The target was the response regulatory domain of stage 0 sporulation protein A from Bacillus subtilis.

Target sequence: KVCVADDNRELVSLLSEYIEGQEDMEVIGVAYNGQECLSLFKEKDPDVLVLDIIMPHLDGLAVLERLRESDLKKQPNVIMLTAFGQEDVTKKAVDLGASYFILKPFDMENLVGHIRQVS

Starting minibinder sequence: HMSREEKLDEFFRRWYEFQRTFDRDFREFRREEEERMRRRGLSEEEIRRRVEELYQDFYKEQQRKVEERMRRLGGDFSVEEMIEEFEERLRQ

Predicted complex (target, then binder):
């Protein structure tokens, strides 16, 4: 019920392992760029998308824009991964309907807590 | 002594330096710990299971260092409260 999109493959691996260790959640897909993320969403229909703001080819803001412009019957709850220095892009993501964002680096327990909160 | 705004500014500066170096420093810490585990004879599966623990240990140690330094500037300090304040400002 959770998809993770981030170009840092090591982080995606760690985060996926941590989420899979939780009894109440499952990683149903991962993406390492925005294009993969859009393709993944169309196939998997997640409840929660953990989405990095900065990715190659198609960044997280562009992914969010395309998700909101889609005629989808179900929109995932989006948790944006952001950082200090990304405030302009983060504000745009908030305007596009991202309800939560988490500053990198982050406590894995904190991220899982937010996933539970939005589900 | 310090105003809430000054504490937030100082926190932002310290956390920014932390975020800039975290991936590099964690990768080096992880590499060193994995080498130690291999020399002790732990299996690759045991090492893999411990990587999440290494991440959390490393993160919490870095968070503790930031908290300690902020407390030396005066008063109580919580990283979580400062992050929440920063997030609130972004929504404005």

All structures and binding outcomes described here were computed by a model, and none was measured.

Round 1 made the substitution Glu87Phe in helix 3 of the binder, where the glutamate only grazed target Phe101. The predictions indicated that Glu87Phe likely favored complex formation. The new ring lay against target Thr82, Phe101, Ile102 and Leu103, and binder Trp15 gained contact with target Leu103 and Pro105. These strand residues formed a largely nonpolar surface, which presumably suited an aromatic ring better than a carboxylate that is costly to remove from water. This variant became the running best.

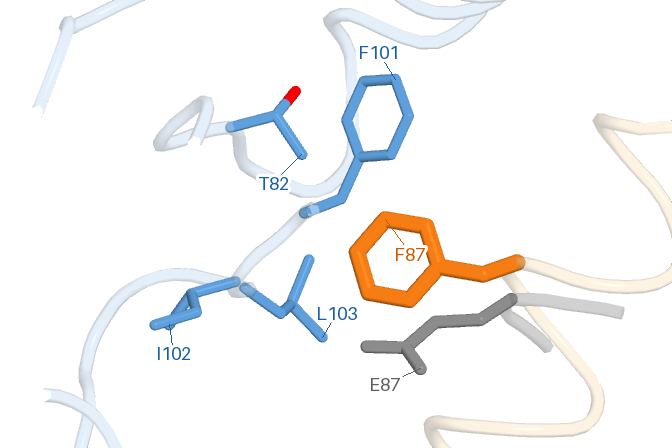
Glu87Phe is shown with the old side chain in gray, the new one in orange, and target Thr82, Phe101, Ile102 and Leu103 in blue. Each close-up shows one of several predicted models, with close polar atoms joined by dashes; only those that persist from model to model count as bonds in the text.

Round 2 tested Tyr59Leu in helix 2, where the tyrosine rested on the target loop residues Pro105, Phe106 and Asp107. Per the model, Tyr59Leu probably impaired recognition of the target. Leucine reached the same residues, but binder Trp15 lost contact with target Leu103 and Pro105, and binder Gln19 also parted from that proline. A flat ring may have supported the fit around this loop better than a smaller, branched side chain. Tyr59 was retained.

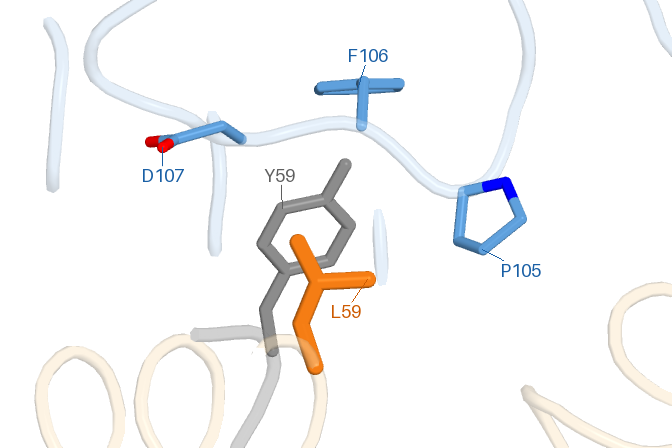
Tyr59Leu is shown beside target Pro105, Phe106 and Asp107.

Round 3 introduced Gln56Asn in helix 2. The glutamine formed hydrogen bonds with target Asp107 and the backbone of Met108, and also leaned against that methionine. The model's call for Gln56Asn was that binding was down. Asparagine merely brushed target Tyr18, Asp107 and Met108, and binder Lys60 lost its salt bridge to target Asp107. Asparagine carries the same amide on a chain one methylene shorter, so insufficient reach was the likely cause. The running best kept Gln56.

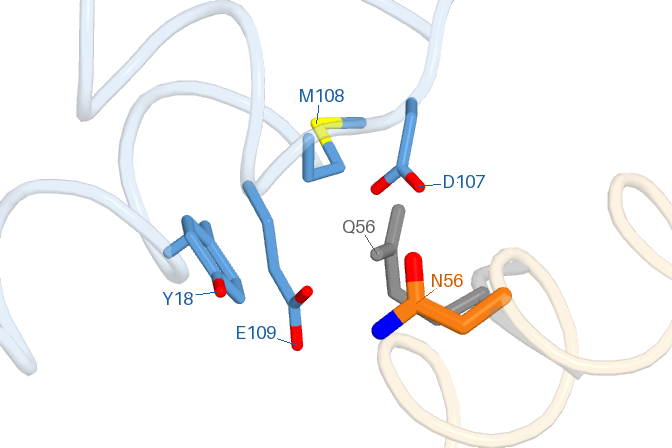
Gln56Asn is shown with target Tyr18, Asp107, Met108 and Glu109.

Round 4 paired Phe86Tyr with Arg89Leu in helix 3. Binder Phe86 touched target Phe84, Glu87 and Leu103, whereas Arg89 had no consistent partner on the target. For this variant, the predicted binding affinity improved slightly. Tyr86 gave up target Leu103 but stayed against Phe84 and Glu87 and formed a hydrogen bond with the latter, while Leu89 made no lasting contact. A hydroxyl is a plausible partner for a carboxylate, although neither substitution was tested alone. Both were carried into the running best.

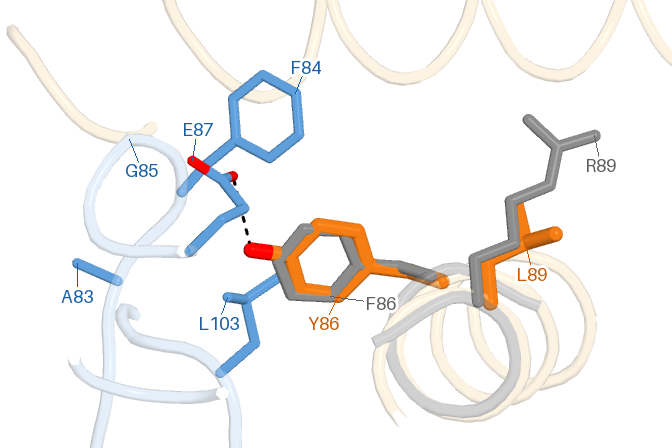
Phe86Tyr and Arg89Leu are shown with target Ala83, Phe84, Gly85, Glu87 and Leu103.

Round 5 combined Trp15Tyr in helix 1 with Gln56Asn. The tryptophan covered target Leu103 and Pro105 and was hydrogen-bonded to the backbone of Lys104, while the glutamine engaged target Asp107 and Met108. As modelled, the pair likely disfavored complex formation. Tyr15 instead touched target Phe84 and bonded to the backbone of Pro105, and Asn56 again made only glancing contact. Because Gln56Asn had been unfavorable alone, the tyrosine's share of the loss could not be judged. Neither substitution was kept.

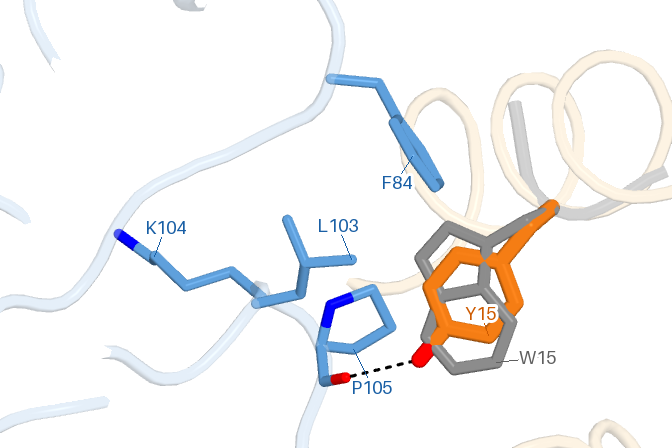
Trp15Tyr is shown with target Phe84, Leu103, Lys104 and Pro105.

Round 6 tested Trp15Phe alone, replacing the indole that met target Leu103, Pro105 and the Lys104 backbone. According to the model, Trp15Phe probably impaired recognition of the target. Phenylalanine contacted target Phe84, Leu103 and Pro105, but the backbone hydrogen bond was gone, and binder Tyr16 lost contact with target Phe84. The result suggested that an aromatic ring was not sufficient here, and that the indole's NH donor, its larger surface or both mattered. Trp15 stayed.

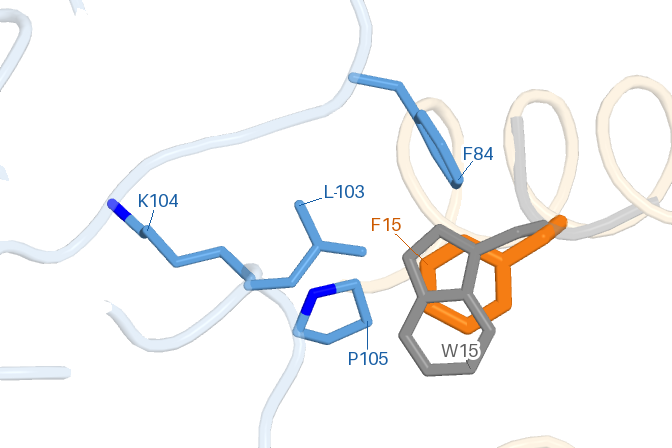
Trp15Phe is shown with target Phe84, Leu103, Lys104 and Pro105.

Round 7 brought together Phe18Met, Arg36Glu and Tyr59Phe. In helix 1, binder Phe18 sat against target Pro105 and Arg36 had no regular target contact; Tyr59 lay along the target loop from Pro105 to Asp107. The computed call was that binding was flat. Met18 and Phe59 kept their predecessors' partners, although the salt bridge from binder Lys60 to target Asp107 disappeared. Preserved nonpolar packing may have explained the tolerance. The running best did not change.

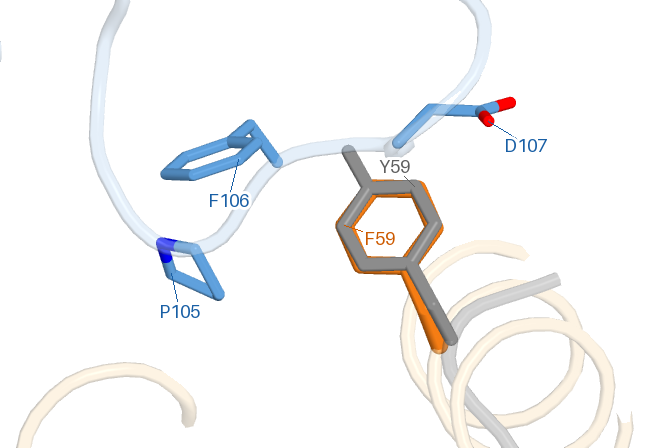
Tyr59Phe is shown against target Pro105, Phe106 and Asp107.

Round 8 isolated Tyr59Phe, removing only the hydroxyl from the ring beside target Pro105, Phe106 and Asp107. For the Tyr59Phe variant, the predicted binding affinity held steady. The ring kept those contacts, and binder Lys60 again lost its bridge to target Asp107. Read alongside Tyr59Leu, this implied that the position depended on the aromatic ring and had little need of the hydroxyl. The variant did not replace the running best.

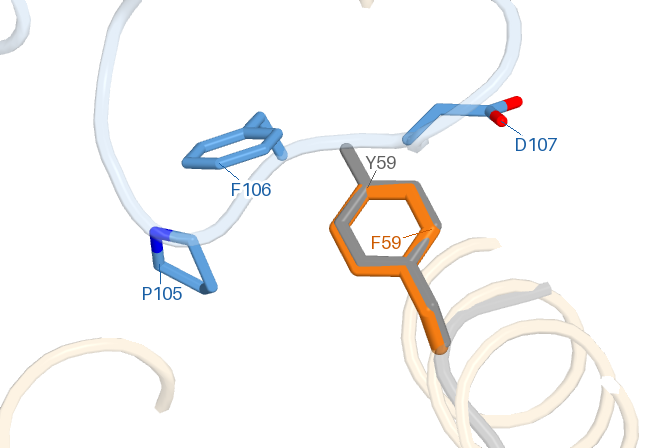
Tyr59Phe is shown at the target loop containing Pro105, Phe106 and Asp107.

Round 9 made Tyr16Gly and Gln56His. Binder Tyr16, in helix 1, touched target Phe84, and Gln56 held its hydrogen bonds to target Asp107 and Met108. In the prediction, these substitutions likely disfavored complex formation. Gly16 scarcely reached target Phe84, and His56 only skimmed target Asp107 and Glu109, without the glutamine's bonds. Glycine removes packing surface and tends to destabilize helices, while histidine presents its polar atoms on a rigid ring, so either could have contributed. Both were set aside.

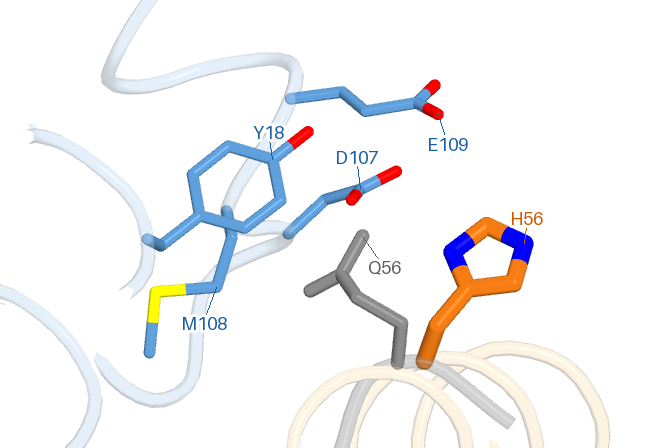
Gln56His is shown with target Tyr18, Asp107, Met108 and Glu109.

Round 10 combined Arg14Ala, Glu52Ile and Tyr59Phe. Binder Arg14, in helix 1, had no persistent target partner; Glu52, in helix 2, lay against target Glu17 and Tyr18; and Tyr59 covered the target's Pro105 loop. Per the model, the combination probably left recognition of the target intact. Ile52 kept the glutamate's partners and added target Leu14, Phe59 stayed on the loop, and Ala14 remained uninvolved. Elsewhere, binder Tyr16 parted from target Phe84 and binder Phe87 from target Ile102, so gains and losses may have cancelled. The running best stood.

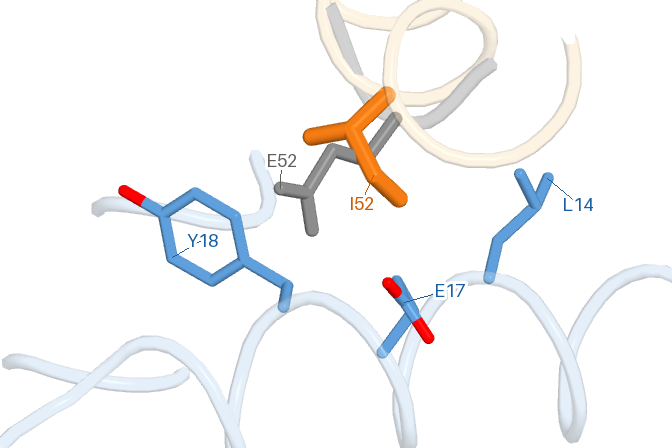
Glu52Ile is shown with target Leu14, Glu17 and Tyr18.

Round 11 introduced Tyr16Gly, Gln19Asp and Tyr59Phe. Binder Gln19, in helix 1, fitted against target Ala83, Phe84 and Pro105 and bonded to the Phe84 backbone, while Tyr16 met target Phe84 and Tyr59 the Pro105 loop. The model's call was that binding was sharply down. The binder could not be placed reliably, so no contacts were available to explain the loss. Aspartate is shorter than glutamine, charged and without a side-chain donor, which could have suited this site poorly, but its effect was not separated from that of the glycine. The variant was discarded.

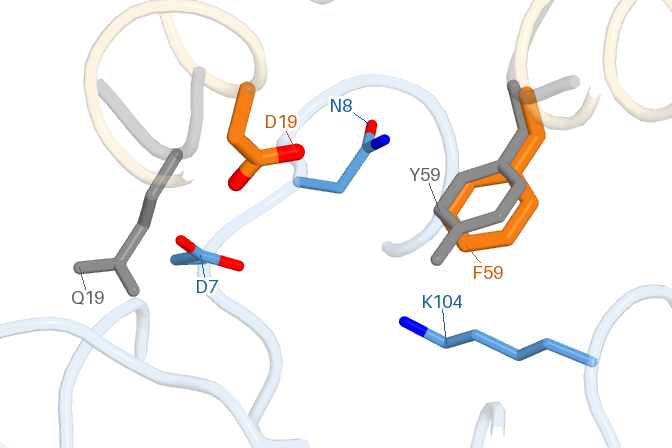
Gln19Asp and Tyr59Phe are shown with the old binder laid onto the new pose, alongside target Asp7, Asn8 and Lys104.

Round 12 paired Gln56Asn with Tyr59Phe, changing neighbors on helix 2 that together spanned target Pro105 through Met108. For this variant, the computed binding affinity declined. Phe59 kept the loop contacts, and this time Asn56 retained both the packing and the backbone bond at target Met108, yet the bond to Asp107 was still missing. Since Tyr59Phe alone had been neutral and Gln56Asn alone unfavorable, the shortened amide was the probable cause. The running best was unchanged.

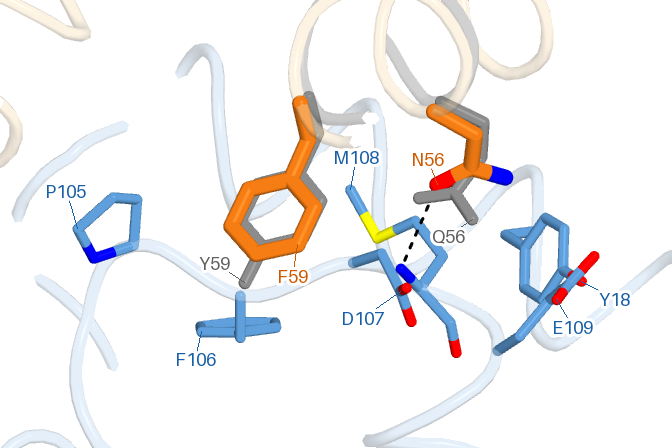
Gln56Asn and Tyr59Phe are shown with target Tyr18 and Pro105 through Glu109.

Round 13 made Phe12Ile, Phe18Met and Tyr59Phe. Binder Phe12, in helix 1, touched target Phe84, while Phe18 and Tyr59 both met the target's Pro105 loop. As modelled, this set likely favored complex formation. Each new side chain kept the same partners, and binder Trp15 gained target Phe84, although binder Lys60 lost target Asp107 and binder Phe87 lost target Ile102. The contacts did not clearly explain the gain. The neutral result of round 7 pointed toward Phe12Ile, perhaps through a better fit around target Phe84, but that round had also included Arg36Glu, so the comparison was inexact. All three substitutions entered the running best.

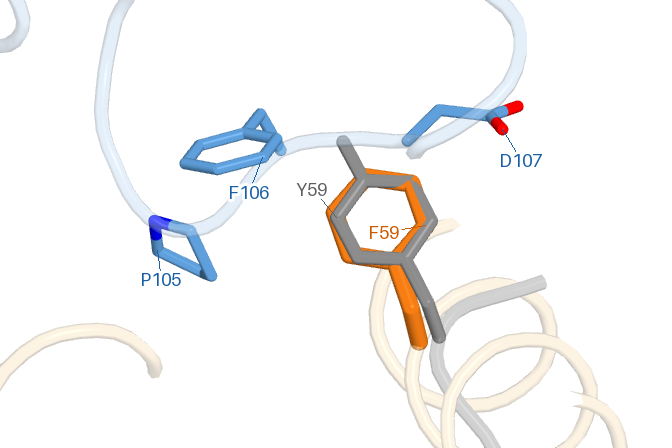
Tyr59Phe is shown next to target Pro105, Phe106 and Asp107.

Round 14 combined Trp15Tyr with Glu52Pro. The tryptophan contacted target Phe84, Leu103 and Pro105 and bonded to the Lys104 backbone. The glutamate lay against target Tyr18 and the like-charged Glu17, and bonded to the Tyr18 backbone. By the model's account, the pair probably impaired recognition of the target. Tyr15 kept the packing but shifted its bond to the backbone of target Pro105, and Pro52 kept its neighbors without a hydrogen bond. Binder Arg27 and Arg30 lost their salt bridges to target Glu10. Proline may have distorted helix 2, and losing the indole may also have been costly. Neither substitution was adopted.

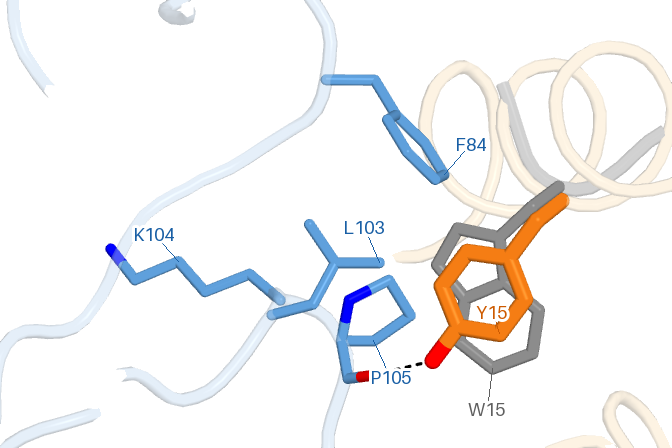
Trp15Tyr is shown among target Phe84, Leu103, Lys104 and Pro105.

Round 15 introduced Gln19Ile, Gln56Tyr and Tyr86Gln, one in each helix. The original residues formed hydrogen bonds, respectively, with the target's Phe84 backbone, with its Asp107 and Met108, and with its Glu87. The predicted call was that binding was far down. No dependable arrangement of the complex emerged, so the new contacts were unknown. Disturbing several polar anchors at once was a plausible cause, but no single substitution could be blamed, and none was kept.

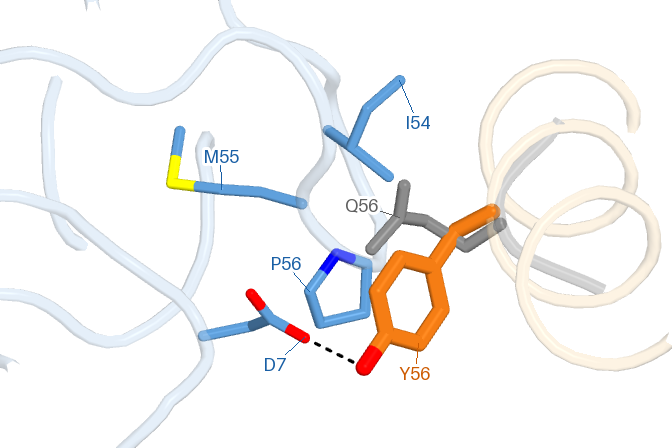
Gln56Tyr is shown with the old binder laid onto the new pose, alongside target Asp7, Ile54, Met55 and Pro56.

The best design overall came from round 13 and carried Phe12Ile, Phe18Met, Tyr59Phe, Phe86Tyr, Glu87Phe and Arg89Leu. It was predicted to bind far better than the starting design, with moderate confidence in the modelled interface.

Final minibinder sequence: HMSREEKLDEFIRRWYEMQRTFDRDFREFRREEEERMRRRGLSEEEIRRRVEELYQDFFKEQQRKVEERMRRLGGDFSVEEMIEEYFELLRQ

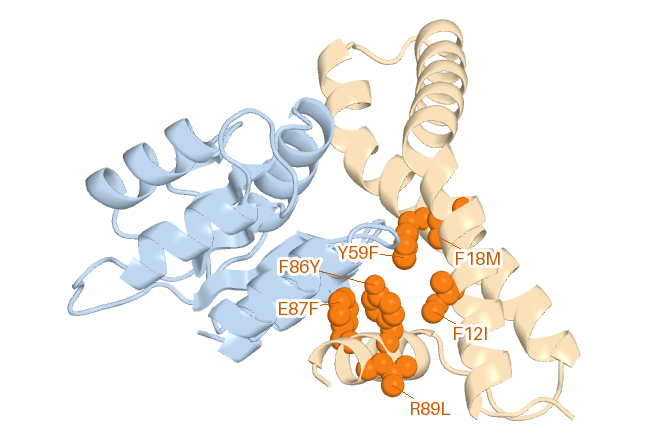
The whole final complex is shown with the target in pale blue, the binder in pale orange, and side chains that differ from the start as orange spheres.

Taken together, the predictions favored a binder that covered the target's nonpolar surface around Phe84, Phe101, Leu103 and Pro105. On the binder, this meant phenylalanine at position 87, tryptophan at 15 and an aromatic ring at 59, with or without a hydroxyl, while the nonaromatic Ile12 and Met18 served well in combination. The preferred polar anchors were Gln56, long enough to bond to both target Asp107 and the Met108 backbone, and, on less direct evidence, Gln19 at the target's Phe84 backbone and Tyr86 at its Glu87. The best design also paired binder Arg27 and Arg30 with target Glu10, although neither arginine was varied. The predictions argued against glutamate at binder position 87, leucine at 59, asparagine at 56 and a smaller ring at 15. Combinations that put glycine at 16 or proline at 52 also fared worse, and those that replaced Gln19 fared worst.